Fitting a minibinder to an acidic helical surface

How does a binder grip a surface where hydrophobic patches lie among negative charges? Nonpolar side chains gain from being covered, while carboxylates are costly to take out of water without a polar partner. A mostly helical site on a helicase-associated domain-containing protein from Sinomonas poses this problem.

The target, possibly a single domain of that protein: MDEAMRRYLSRQITGLDRMREPRDEEFAAAIVELEAFCEEGGGVPDWRSSDPVEASLGSWLEGQRDVERRGVLCEKRRALLEGVLGPRWVSPS

The starting 94-residue minibinder: SELEDGVRRARRARRIQLTIFPKMSKEEIEELIRLVKGDEKSLEKAREMLAKHSERVEELSEEDKDFVLDFLGSSVFRRLSHFTVSRFAKANAN

Computed backbone of the complex, before any changes:
Amino acid sequence: MDEAMRRYLSRQITGLDRMREPRDEEFAAAIVELEAFCEEGGGVPDWRSSDPVEASLGSWLEGQRDVERRGVLCEKRRALLEGVLGPRWVSPS
Amino acid sequence: SELEDGVRRARRARRIQLTIFPKMSKEEIEELIRLVKGDEKSLEKAREMLAKHSERVEELSEEDKDFVLDFLGSSVFRRLSHFTVSRFAKANAN
Repeated sequence: MDEAMRRYLSRQITGLDRMREPRDEEFAAAIVELEAFCEEGGGVPDWRSSDPVEASLGSWLEGQRDVERRGVLCEKRRALLEGVLGPRWVSPS
Repeated sequence: SELEDGVRRARRARRIQLTIFPKMSKEEIEELIRLVKGDEKSLEKAREMLAKHSERVEELSEEDKDFVLDFLGSSVFRRLSHFTVSRFAKANAN
């Protein structure tokens, strides 16, 4: 069974209109990138940056802030974000 | 948990990348960046390139070599590779 067929069957089984939340693996990669960015002295990544890597990470972070403001961010994901950015991570800047 | 395991795996992958990437030339780093953004054929070439360089890194344990090669095809590894290579290239430009 090839990869395209597996993706097709997975969509048929799980439904197609489910809200697109990041997979744990994707979240884990983003958290590690955020952690590394901060450790390199870049501070909090800014979605407005001219650096595409910083802008992408900053945009991802803004998405997580929106999820938390809507009250639907799970506790484990919140704990990771707080661990990297501190307890006031939801406030921009 | 699965999330905590994912973070641990991603940190390991990045640490291994930081061991391998400094052993690569600027031209090889630029090619790797291009390859990880490409199609499946380009990703296979990226895998081959990393495998060759990982064999030349004597400090890397056999377990870490196997880990990075097994992880190469994942979207997570591709994302981390792009991030790590871009940050390394930026740091070396200065």

All structures and outcomes here are computed predictions, untested by experiment. Each round makes several substitutions in the current lead, the best binder so far, so explanations involving any single one are inferences.

Round 1. The G6A+S75A+R87M variant's predicted affinity increases, making it the current lead. In helix 5, M87 keeps arginine's contact with target F37 and lies against target E40, giving up salt bridges to target E40 and D51. A6 in helix 1 meets target E25, loop residue A75 has no steady contact, and the binder shifts. Replacing glycine with alanine may also steady helix 1.

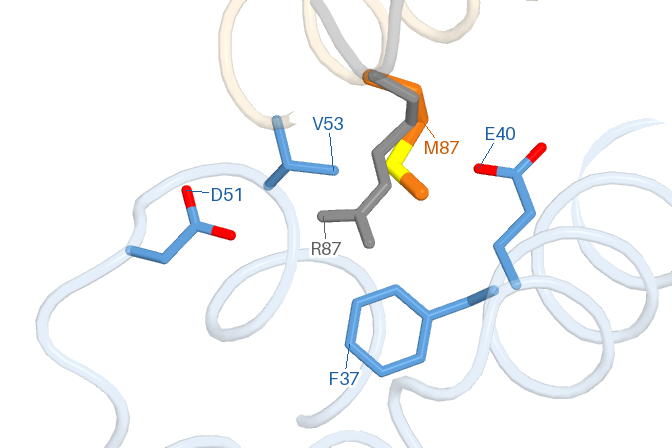
R87M, with the old side chain gray, the new one orange, and target F37, E40, D51 and V53 blue. Dashes in these pictures mark polar contacts in a single prediction; only those that persist from model to model count as bonds in the text.

Round 2. S42E+R79S leaves a weaker predicted binder. R79 in helix 5 lies across target A29 and A30 and pairs with target E33, all of which serine gives up. Position 42 makes no steady contact, so the loss of arginine's reach and charge is the likelier cause.

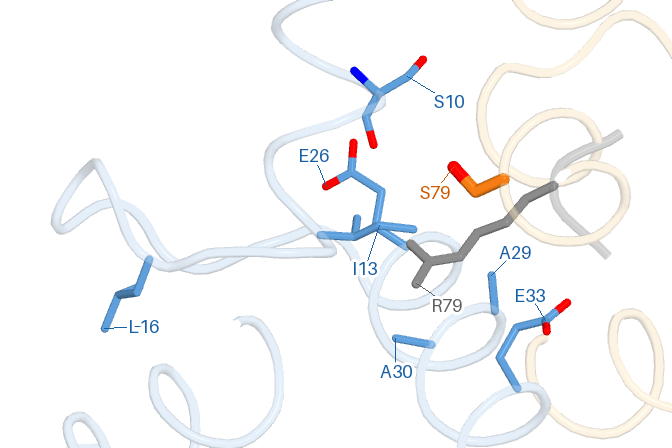
R79S with target E26, A29, A30 and E33.

Round 3. With R14A+E48L, modelled binding worsens sharply. R14 in helix 1 covers target V32 and A36 and forms a salt bridge with target E40, whereas alanine only grazes V32. That loss probably dominates, since position 48 engages the target in neither form.

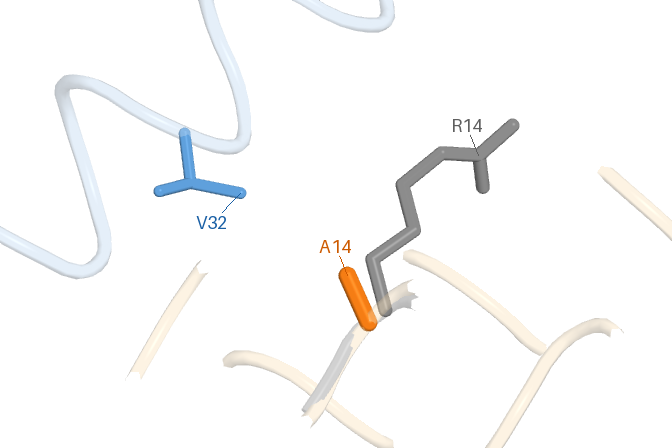
R14A with target V32, the old binder overlaid on the new pose.

Round 4. The R9W+A10R variant is expected to associate far less readily than the current lead. In helix 1, W9 forfeits a salt bridge to target E25. R10 keeps alanine's contacts with target A28 and V32 and adds A29, but the binder shifts and loses contacts elsewhere, suggesting crowding.

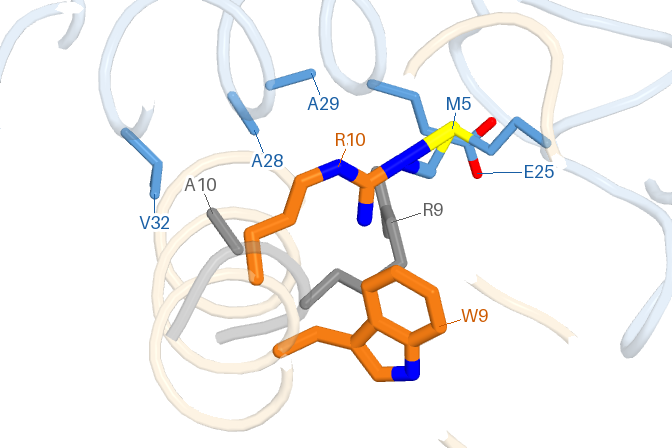
R9W+A10R with target E25, A28, A29 and V32, the old binder overlaid on the new pose.

Round 5. The L3G+R9W variant's computed affinity falls steeply. L3 in helix 1 nestles against target D24, K76, R77 and L80, with a backbone hydrogen bond to D24. Glycine has no side chain to fill that space and merely brushes target K76. W9 again drops the salt bridge, so both changes may contribute.

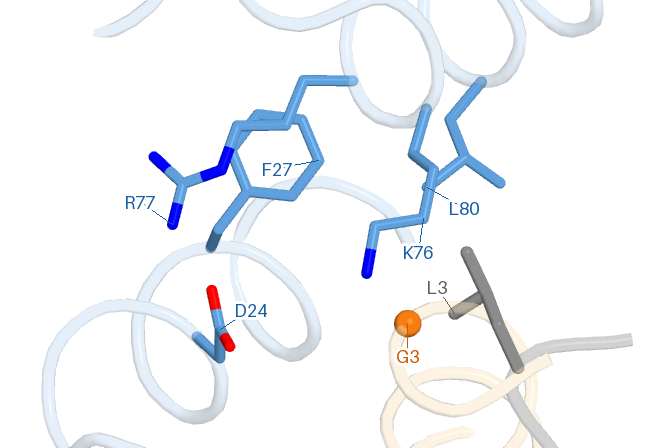
L3G with target D24, F27, K76, R77 and L80.

Round 6. L3F+R9A+R79K makes for a much weaker predicted binder. The changes enlarge the well-packed L3, remove R9's charge beside target E25 and alter the partner of target E33. No reliable binding arrangement emerges, so there are no new contacts to explain the result.

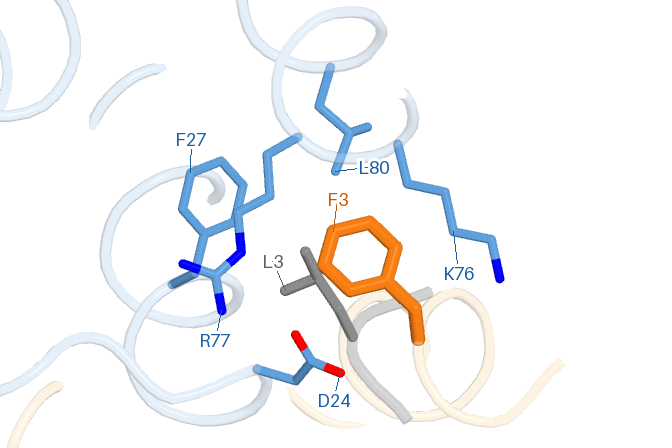
L3F with target D24, F27, K76, R77 and L80.

Round 7. For A10E+R79Y, predicted binding worsens greatly. E10 touches target A28, A29 and V32, putting a carboxylate on nonpolar surface, probably at a cost. Y79 retains none of arginine's steady contacts, including the salt bridge to target E33.

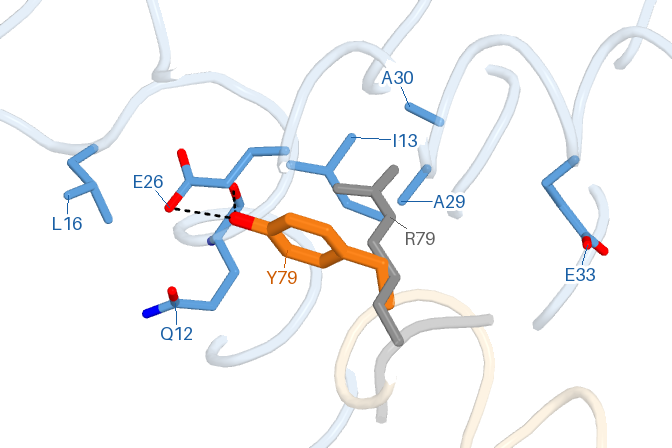
R79Y with target E26, A29, A30 and E33.

Round 8. The V7M+L80Q variant is predicted to associate less readily. M7 in helix 1 keeps target A28 and I31 and reaches the target's L80. In helix 5, binder Q80 trades target A29 and V32 for contact and a backbone hydrogen bond with E33. The binder shifts and its R14 salt bridge breaks, perhaps outweighing those gains.

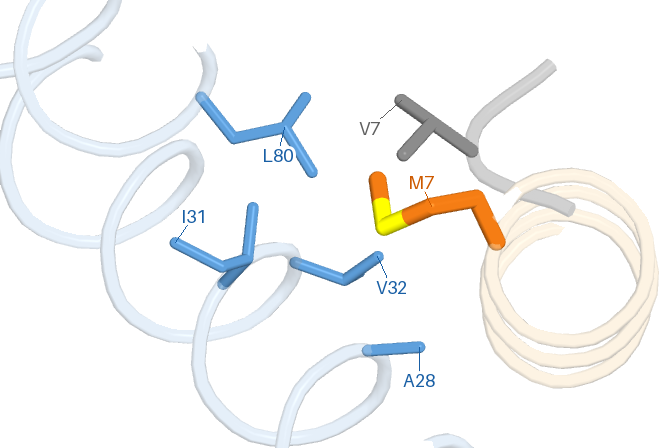
V7M with target A28, I31, V32 and L80.

Round 9. The L3E+V76Y variant's predicted affinity drops sharply. Glutamate replaces a leucine beside acidic target D24, and tyrosine replaces a loop valine resting on target E25. Repulsion and crowding are plausible, but the variant cannot be placed with confidence.

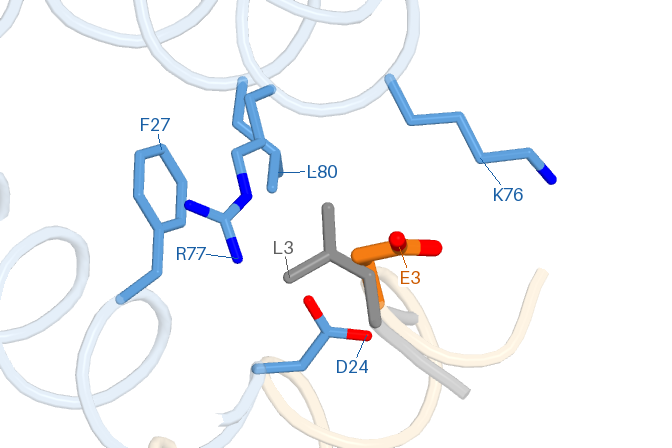
L3E with target D24, F27, K76, R77 and L80, the variant overlaid on the earlier pose.

Round 10. A6Y+R11W+V76K leaves a far weaker binder in the model. A6 and V76, both against target E25, grow larger, and tryptophan removes the helix 1 charge that pairs with target E35. The added bulk may not fit, though the complex is too uncertain to tell.

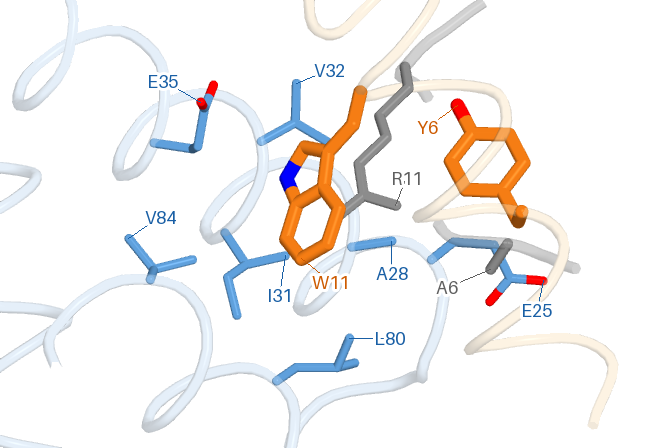
A6Y+R11W with target E25, A28, I31, V32 and E35.

Round 11. With E4D+F83K, computed binding deteriorates markedly. F83 in helix 5 covers target E33, A36 and V53, while lysine only skims target S56. Position 4 just grazes target K76 either way, which points to the missing aromatic ring.

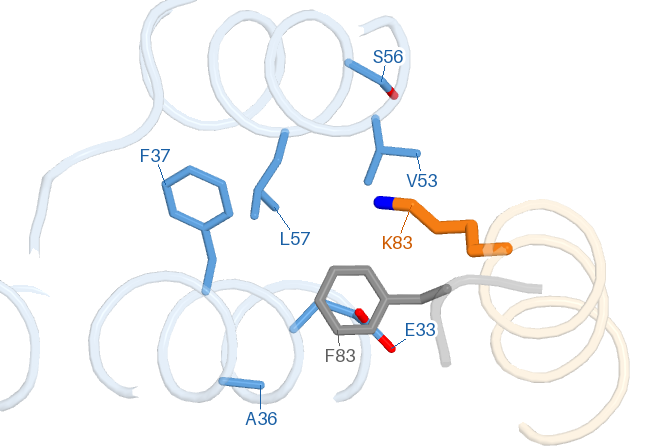
F83K with target E33, A36, F37, V53 and S56.

Round 12. The L3I+K90L variant is expected to associate less readily. Isoleucine, branched nearer the backbone, gains target F27 but loses target R77, L80 and the hydrogen bond to D24. In helix 5, uncharged L90 gives up a salt bridge to target D51. Either loss could matter.

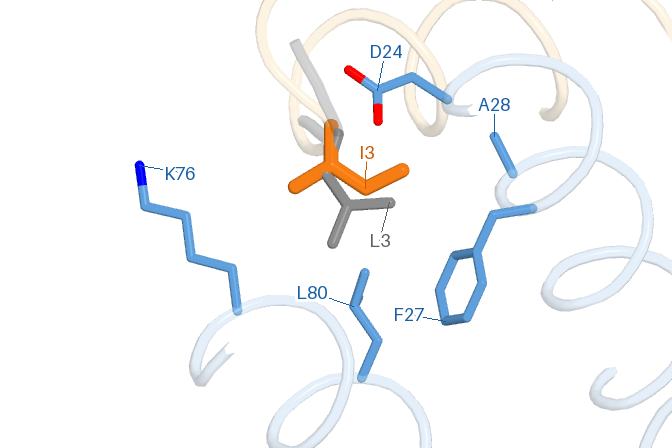
L3I with target D24, F27, K76 and L80, the old binder overlaid on the new pose.

Round 13. The R11M+V36L variant's predicted affinity rises substantially, and it becomes the current lead. M11 exchanges a salt bridge with target E35 for contact with target V32, a natural partner for a flexible nonpolar chain. The binder shifts, bringing its V76 onto target E26 and A29. L36 in helix 2 has no steady contact, though it could help indirectly.

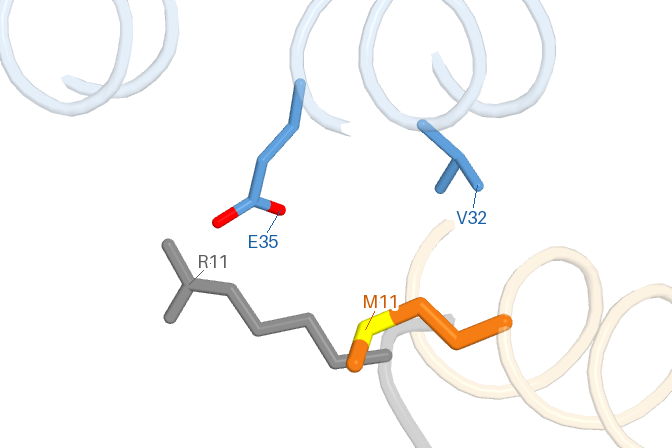
R11M with target V32 and E35.

Round 14. A6H+F83R+S86M yields a much weaker predicted binder. H6 presses closer to target D24 and E25, as does M86 in helix 5 to target V53. R83 reaches target L57 and hydrogen-bonds to S56 but abandons A36, F37 and V53. Binder R79 also loses its salt bridge, and the new contacts apparently cannot compensate.

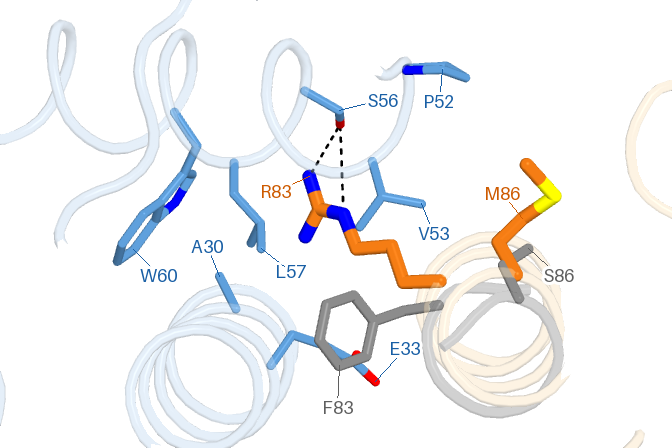
F83R+S86M with target E33, V53, S56 and L57.

Round 15. For E40D+M87L, modelled binding worsens greatly. Binder position 40, in helix 3, makes no steady contact. M87 rests on target F37 and E40, whereas leucine scarcely reaches the latter, suggesting that methionine's longer, unbranched chain fits better.

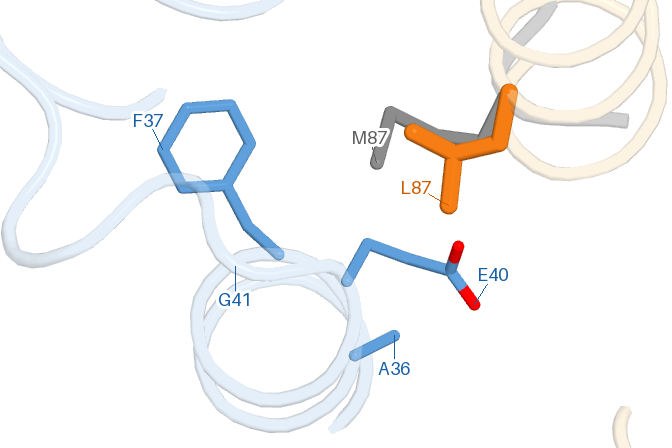
M87L with target A36, F37, E40 and G41.

Round 16. The R79H+L80R variant is predicted to associate far less readily. H79 swaps the salt bridge with target E33 for a hydrogen bond and leaves target A29 and A30, perhaps for lack of reach. Binder R80 moves from target E33 to A29, and binder F83 slips off target A36 and F37.

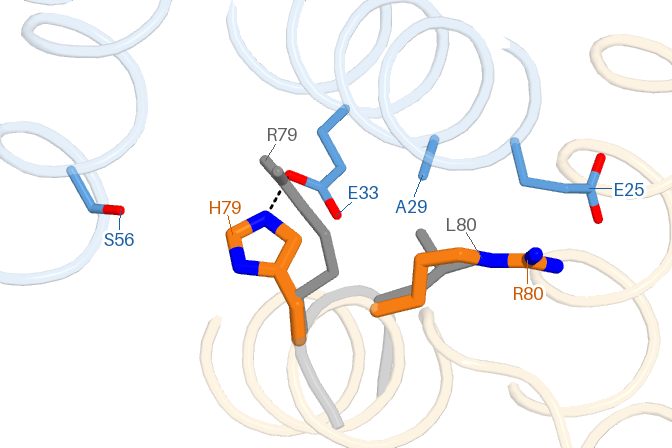
R79H+L80R with target E25, A29, E33 and S56, the old binder overlaid on the new pose.

Round 17. The L80F+F83Q variant's computed affinity falls steeply. Binder F80 loses leucine's contact with target E33. Q83 keeps that residue but releases target A36, F37 and V53, again suggesting that a polar chain cannot replace the ring.

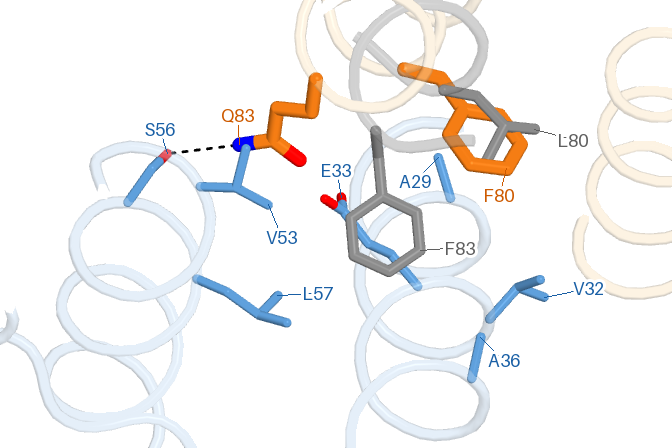
L80F+F83Q with target A29, V32, E33, A36 and V53.

The best design overall comes from round 13. It carries G6A+R11M+V36L+S75A+R87M and is predicted to bind far better than the start, with a confidently modelled interface.

Its sequence: SELEDAVRRAMRARRIQLTIFPKMSKEEIEELIRLLKGDEKSLEKAREMLAKHSERVEELSEEDKDFVLDFLGSAVFRRLSHFTVSMFAKANAN

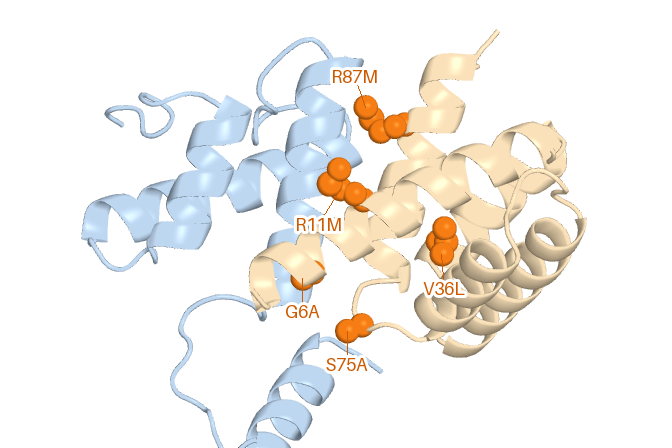
The final complex, with the target pale blue, the binder pale orange and side chains that differ from the start as orange spheres.

So what does this target want? The predictions favor nonpolar contacts from binder helices 1 and 5: leucine at 3 against target F27, L80 and their neighbors, alanine at 10 and methionine at 11 over target V32, phenylalanine at 83 across target A36, F37 and V53, and methionine at 87 on target F37. Binder V7, V76 and L80 fill out the interface. Long, positive side chains supply the salt bridges, with binder R14, R79 and K90 meeting target E40, E33 and D51 respectively. Not every acid needs such a partner, since both improved designs trade an arginine for methionine.

The predictions argue against shortening R14 or R79, reshaping L3 or M87, putting a large charged residue at 10, or making position 83 polar. Because no substitution is tried alone, these preferences are firmest where several rounds agree, at binder positions 3, 79 and 83.